Substitutions in a minibinder against a bacterial monooxygenase

An arginine projects from a helix of the target, a bacterial antibiotic biosynthesis monooxygenase, offering both a positive charge and a long hydrocarbon stem. The site around it includes aromatic side chains, a loop of mostly small residues and a pair of prolines.

Target sequence: MFVAMNRFRVVPARERDWERIWKERETYLQEVPGLVQFALLRGDEEGDYVSHTIWRDRAAFEAWTRSEAFRKGHAQGSLAGVLAGPPELGLFQAVIREEPGGLREIDESDPAPGRRGPRH

The starting minibinder, 63 residues long: MEEYVQMTLETLKEEGFSESPDGIFTAVDDVVQQLRKEGINFTDDDKIELYDLALERVEELQQ

Computed backbone of the complex, before any changes:
């Protein structure tokens, strides 16, 4: 399991426009290989949002970012003036995955050396 | 189109947008907004073309 999160800081006065842009987009996600789930999350604080995607693996996520589905989805609407700061992309390999009903998966691989530190 | 690609790269740097696909699309939106003020309109397909060119340029610079 691989997770990609994009954290957005939205100008508080523009939150309705932000949510409308996402709700009105045709995402084309219905046929994206390896996508497990997409969610746009509204945070407890004003302007705090996360786009949250769960993938079978990193390769599926990377293929999507190069895909026509990604281009067509993101070309719709405009975020100009909507964001109060830069989006912050987080990429995560699942180390532990556990579900009700007893599914528990553990990645036994060691952390790769030379990974970059946190980005701003 | 090359002029607009350069504007996109400058926007990424000036605004601190990540060089990820999402960050590049955010910069494209800013460039398109600026061009609209100058009477130049982009369709969704034009935005995709600008995005593809900007992404290619970013990937070249990372090598």
């Amino acid at each position: 399991m691989f997770v990609a999160m994009n954290r957005f800081r939205v100008v508080p006065a523009r939150e309705r426009d932000w949510e409308r842009i996402w709700k009105e987009r045709e995402t084309y996600l219905q046929e994206v290989p390896g996508l497990v789930q997409f969610a746009l999350l509204r945070g407890d604080e004003e302007g705090d949002y996360v786009s949250h995607t769960i993938w079978r693996d990193r390769a599926a996520f990377e293929a999507w970012t190069r895909s026509e589905a990604f281009r067509k989805g993101h070309a719709q609407g405009s975020l100009a003036g909507v964001l109060a700061g830069p989006p912050e992309l987080g990429l995560f390999q699942a180390v532990i995955r556990e579900e009700p009903g007893g599914l528990r998966e553990i990645d036994e691989s060691d952390p790769a050396p030379g990974r970059r530190g946190p980005r701003h | 189109m090359e002029e607009y690609v350069q504007m996109t790269l400058e926007t990424l740097k000036e605004e601190g947008f990540s060089e990820s696909p999402d960050g590049i699309f955010t910069a494209v939106d800013d460039v398109v907004q600026q061009l609209r003020k100058e009477g130049i309109n982009f369709t969704d397909d034009d935005k995709i073309e600008l995005y593809d060119l900007a992404l290619e340029r970013v990937e070249e610079l990372q090598q």

All structures and binding outcomes here are computed predictions, and none has been measured in an experiment. Each mutant is compared with the parent sequence, meaning the best design up to that point, and every substitution is in the binder.

1. Is binding to the target preserved in the P21L mutant? No, predicted binding is greatly reduced. P21, in the binder's second helix, rests against target T65 and F70, and with leucine the binder cannot be placed reliably. Proline's compact ring may suit the space or help shape the helix.

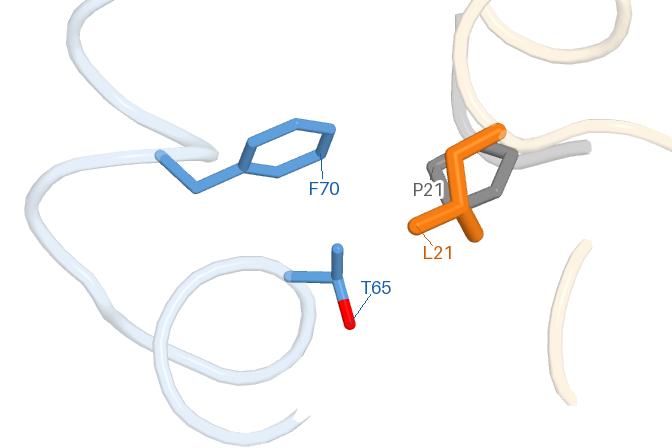
P21L is shown beside target T65 and F70, with the old side chain gray, the new one orange and the target's residues blue. In every panel, a dashed line is a polar contact in that particular model; the description keeps to bonds found in a majority of the models.

2. Does D52M do anything to binding at all? Yes, it sharply weakens predicted binding. D52, in the binder's third helix, forms a salt bridge with target R71. Methionine has no charge to offer the arginine, which may be why no dependable complex emerges.

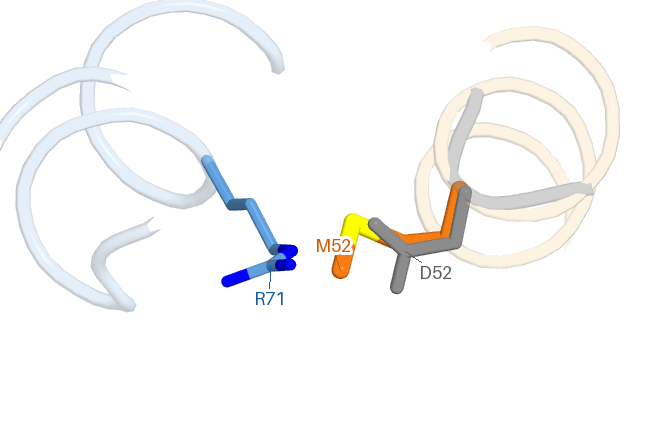
D52M is laid onto the earlier design's pose, beside target R71.

3. Is the D29Y mutant likely to gain or lose affinity? It is predicted to lose affinity. D29, in the binder's second helix, touches target S78 and hydrogen bonds to the backbone of L79. Tyrosine leaves the binding mode uncertain, perhaps because its ring is too bulky to sit so close to the loop.

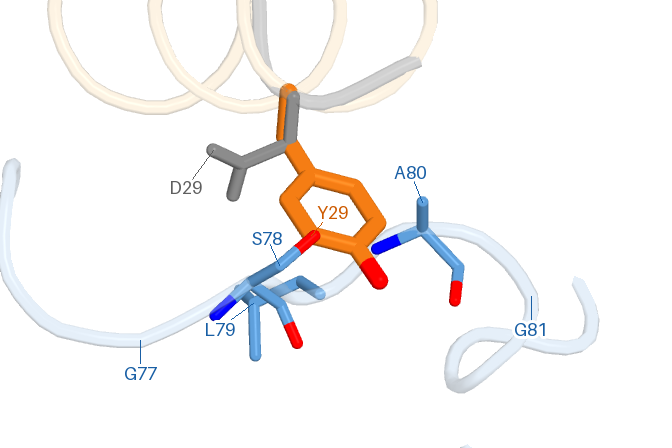
D29Y is laid onto the earlier design's pose, with target residues G77 through G81.

4. Up, down or flat: how does F25Y affect binding? Down, according to the prediction. F25, in the binder's second helix, nestles among target F70, R71, H74 and A75. The mutant has no well-defined placement, suggesting that this niche cannot easily accommodate an added hydroxyl.

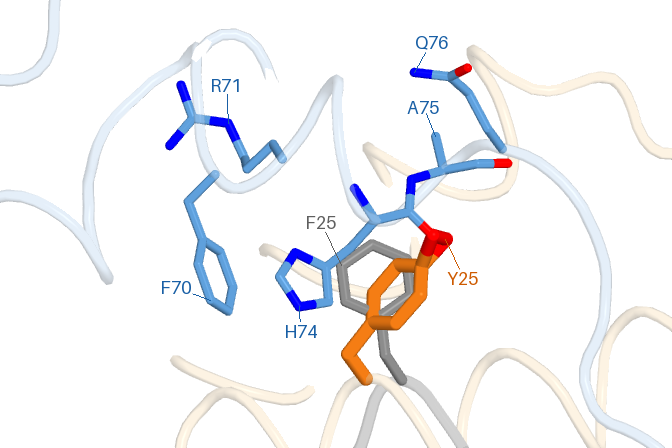
F25Y is shown among target F70, R71, H74, A75 and Q76.

5. Would D29P hurt the binder's grip on the target? Yes, it is expected to weaken binding severely, and no trustworthy complex results. Proline cannot reproduce the aspartate side chain's hydrogen bonding at the backbone of target L79, and it probably distorts the binder's second helix as well.

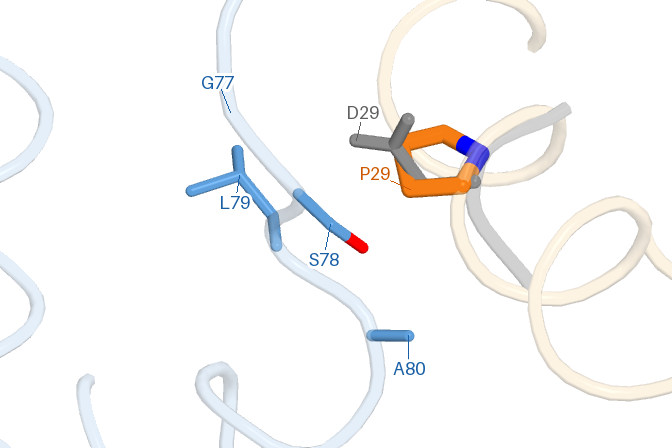
D29P is laid onto the earlier design's pose, with target residues G77 through A80.

6. Does K47M give better affinity than the parent sequence has? No, predicted affinity is poorer. K47, in the binder's third helix, lies against target A75 and hydrogen bonds to the backbones of A75 and G77. Methionine has similar reach but lacks the amino group, a plausible reason why the mutant's position on the target is unresolved.

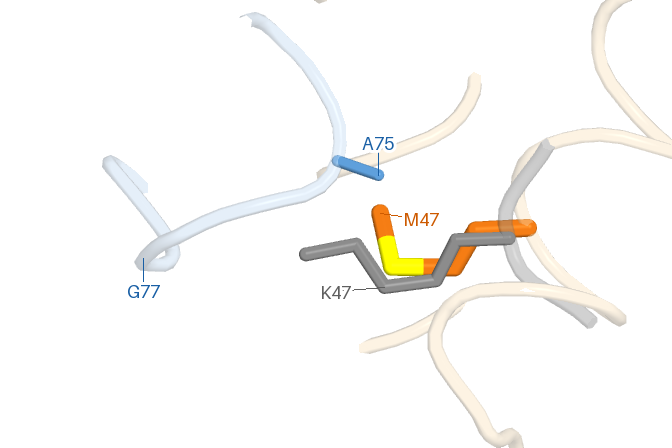
K47M is shown with target A75 and G77.

7. Is binding preserved in the I48Y mutant? No, computed binding falls steeply. I48, in the binder's third helix, fits against target R71, K72 and A75, where a branched hydrocarbon can meet the alanine and the stems of the charged residues. Tyrosine gives no reliable arrangement and may be too large to fit between the helices.

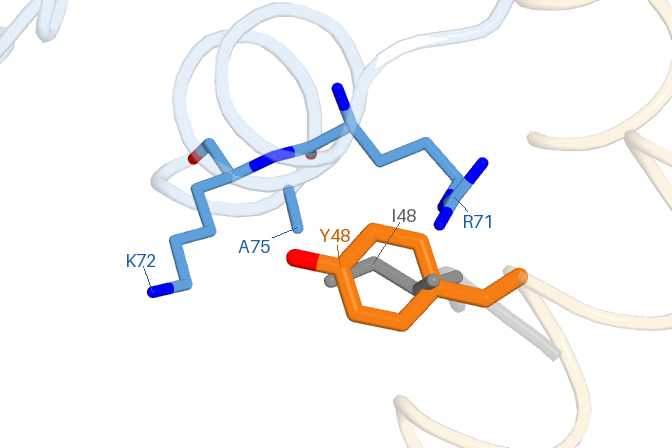
I48Y is shown against target R71, K72 and A75.

8. Does K47A do anything to binding? Yes, it is predicted to weaken it greatly, leaving the complex ill defined. Alanine gives up both the amino group that bonds to target A75 and G77 and most of the lysine's stem. That second loss may explain why it fares worse than methionine.

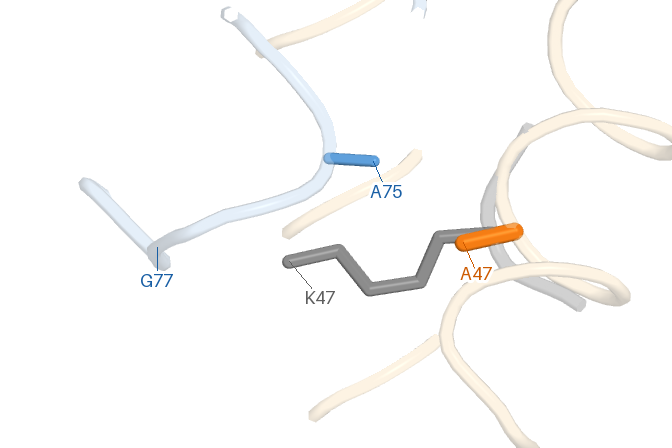
K47A is shown with target A75 and G77.

9. Is the T26Y mutant likely to gain or lose affinity? It is predicted to gain a great deal. T26, in the binder's second helix, only grazes target L79, L83 and P87, whereas tyrosine settles against F8, L79 and P87. The ring appears to fill a hydrophobic recess that threonine is too short to occupy. T26Y joins the parent sequence.

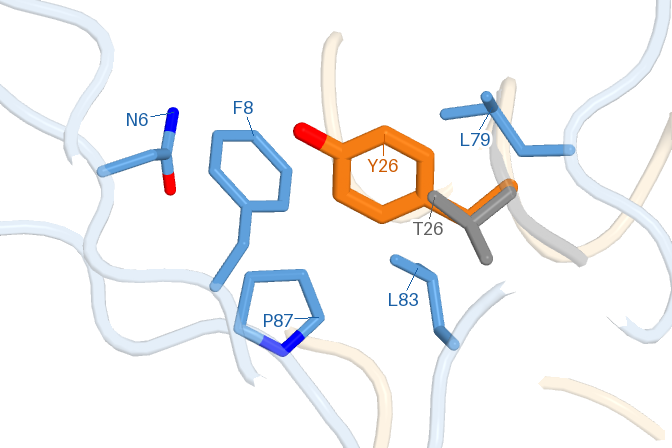
T26Y is shown among target N6, F8, L79, L83 and P87.

10. Up, down or flat: how does I48Y affect binding with T26Y in place? Far down, in the prediction. Isoleucine's fit against target R71, K72 and A75 again gives way to an uncertain complex, so the added contact at binder position 26 does not seem to compensate.

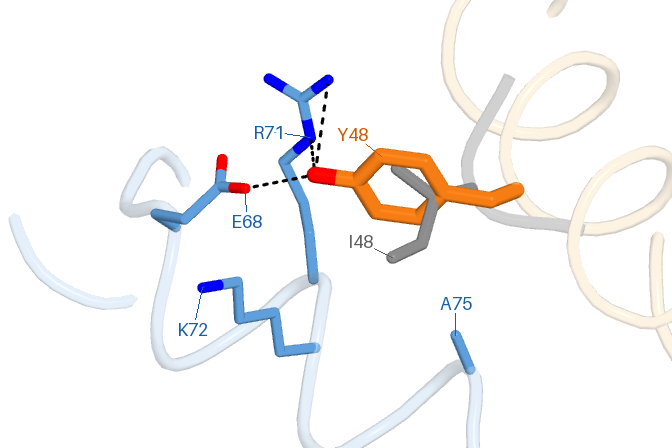
I48Y is shown with target E68, R71, K72 and A75.

11. Would D22F hurt the binder's grip? No, predicted binding holds about steady. D22, in the binder's second helix, hydrogen bonds to target N6 and H74 and touches F70. Phenylalanine instead contacts N6, F61, W64, T65, F70 and L89, a largely hydrophobic pocket of the target. Elsewhere, binder D29 gains a bond to the backbone of target A80 and binder Q33 meets target S78, while binder Y51 leaves target F70. Gains and losses may cancel, and the parent sequence keeps D22.

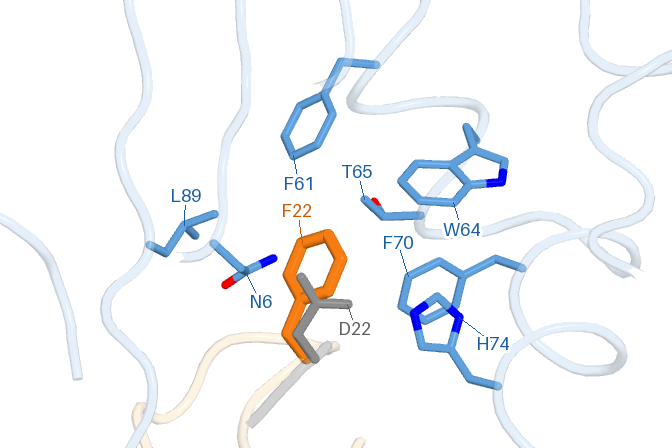
D22F is shown among target N6, F61, W64, T65, F70, H74 and L89.

12. Does E19D give better affinity than the parent sequence has? No, modelled affinity is poorer. Neither residue at this binder loop position makes lasting contact with the target, though binder D29 loses touch with target S78, and binder I48 with target K72. An indirect shift is possible, but the contacts offer no clear explanation.

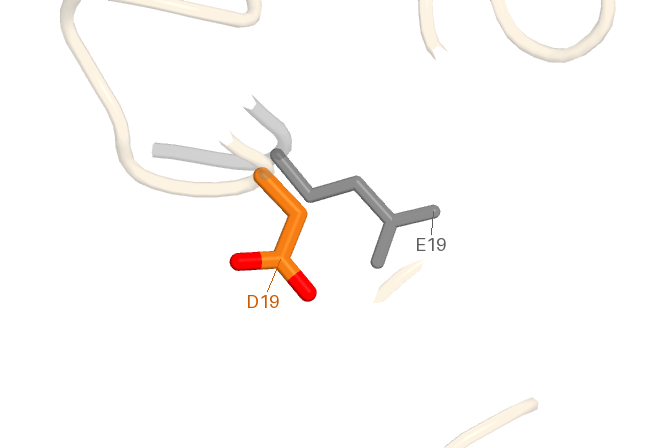
E19D is shown with no target residue close enough to be drawn.

13. Is binding preserved in the F17Y mutant? Preserved and improved, the prediction says. From a binder loop, both rings lie against target P86 and P87, and aromatic faces generally pair well with proline. Tyrosine's more electron-rich ring might favor that pairing, but the unchanged contacts do not account for the gain. F17Y is carried forward alongside T26Y.

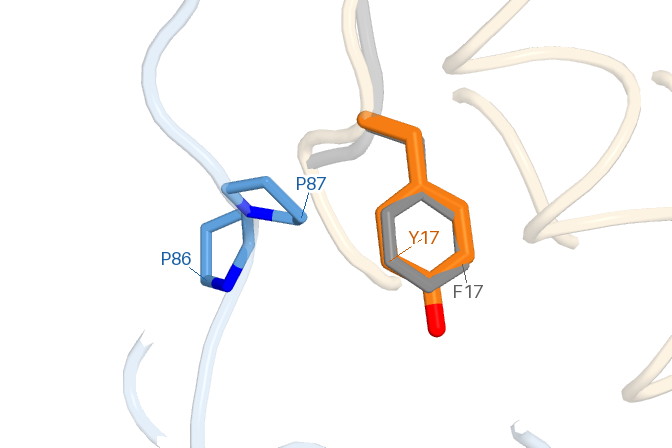
F17Y is shown against target P86 and P87.

14. Does Y17M do anything to binding at all? Yes, it weakens computed binding substantially. Where tyrosine covers target P86 and P87, methionine merely brushes P86, and binder D29 also loses its contact with target S78. A flexible chain seems a poor replacement for a flat ring over these prolines.

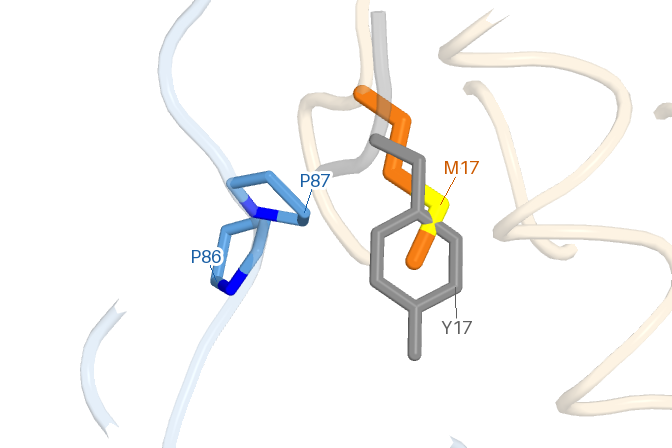
Y17M is shown with target P86 and P87.

15. Is the D30E mutant likely to gain or lose affinity? A large loss is predicted. D30, in the binder's second helix, lightly touches target A80 and G81, while glutamate keeps no consistent contact. Binder D29 actually gains hydrogen bonds to target S78 and the backbone of A80, so the contacts leave this result unexplained.

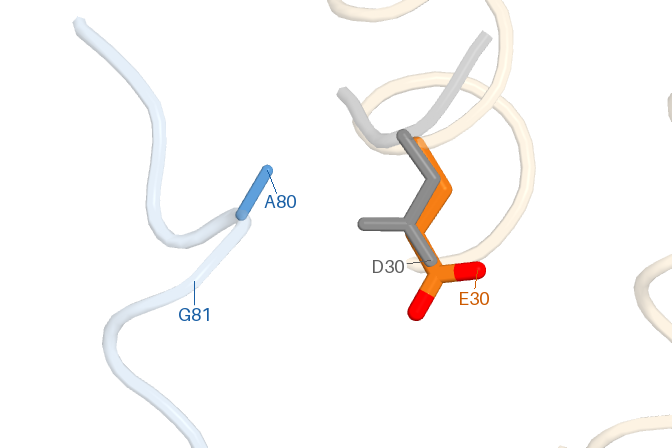
D30E is shown near target A80 and G81.

16. Up, down or flat: how does D22F affect binding now that the parent sequence has both T26Y and F17Y? Predicted binding goes up. Phenylalanine again reaches target N6, F61, W64, T65, F70 and L89. This time the aspartate it replaces bonds only to target N6, so there may be less to give up than in mutant 11, and no contact is lost elsewhere. D22F joins the parent sequence.

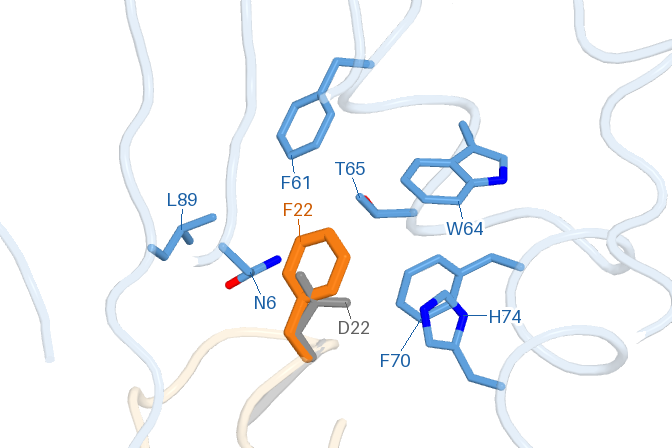
D22F is shown with target N6, F61, W64, T65, F70, H74 and L89.

17. Would I48F hurt the binder's grip? Yes, modelled binding is much weaker. Isoleucine's contacts with target R71, K72 and A75 give way to a complex with no settled geometry. Since phenylalanine suffers as tyrosine does, the likely problem is the ring's bulk or shape rather than the hydroxyl.

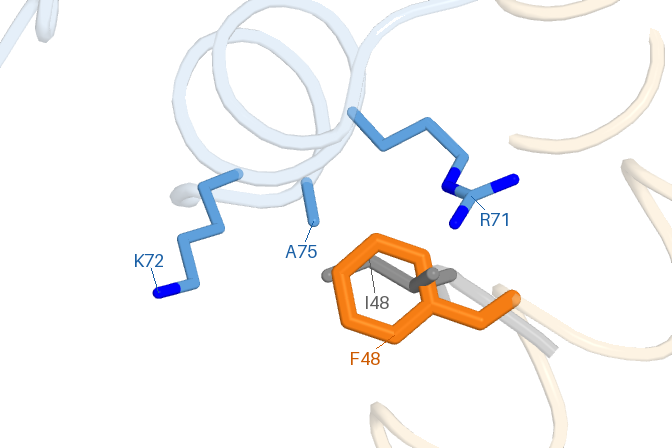
I48F is shown against target R71, K72 and A75.

18. Does D52A give better affinity than the parent sequence has? No, predicted affinity is far poorer. The salt bridge to target R71 disappears, and alanine makes no lasting contact in its place. Binder F25 also parts from target A75, and binder Y26 from target L79, although binder D29 gains a hydrogen bond to target S78. Together with D52M, this points to a need for the negative charge.

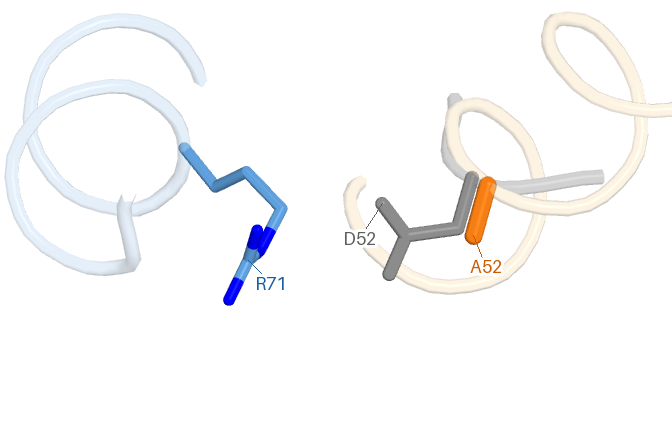
D52A is shown beside target R71.

19. Is binding preserved in the K47I mutant? No, it is predicted to be reduced. Isoleucine still touches target A75 but loses the hydrogen bonds to the backbones of A75 and G77, and binder D44 slips away from A75 too. New bonds from binder D29 to the backbone of target A80 and from binder Q33 to target S78 apparently fail to compensate. As with methionine, hydrocarbon alone seems to do only part of lysine's job.

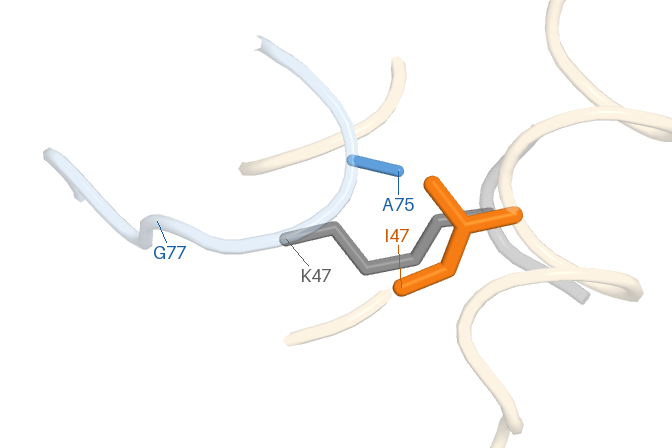
K47I is shown with target A75 and G77.

The best design overall carries F17Y, D22F and T26Y. It is predicted to bind far better than the starting design, and its interface is modelled with confidence.

Its sequence: MEEYVQMTLETLKEEGYSESPFGIFYAVDDVVQQLRKEGINFTDDDKIELYDLALERVEELQQ

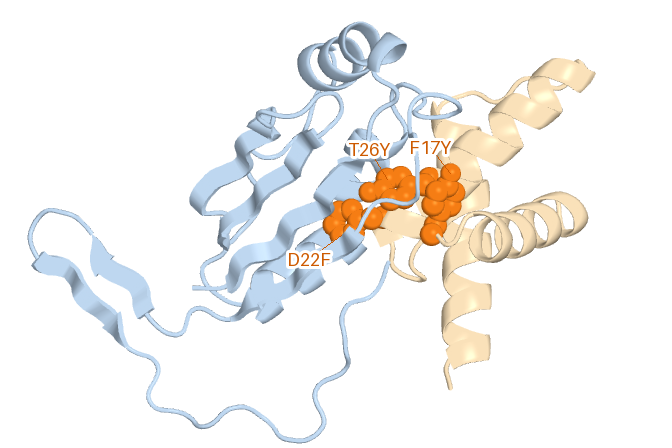
The whole final complex is shown with the target pale blue, the binder pale orange and the side chains that differ from the start as orange spheres.

What does this target want from a binder? The predictions favor a set of aromatic side chains, each matched to its own patch. Tyrosine at binder position 26 reaches target F8, L79 and P87, and tyrosine at 17 covers target P86 and P87. Phenylalanine at binder position 25 sits among target F70, R71, H74 and A75. Another at binder position 22 fills the pocket around target F61, W64 and L89, although its benefit appears only once the binder also has Y17.

Around these rings, the predictions favor polar anchors and compact side chains. Binder D52 pairs with target R71, binder K47 bonds to the target backbone at A75 and G77, and binder D29 bonds to it at L79. Proline suits binder position 21, and isoleucine suits 48.

In the binder, the predictions argue against uncharged replacements for those anchors, aromatic rings at 48, leucine at 21, tyrosine at 25 and methionine at 17. They also favor keeping binder E19 and D30, where a change of one methylene group lowers predicted binding despite little or no direct contact with the target.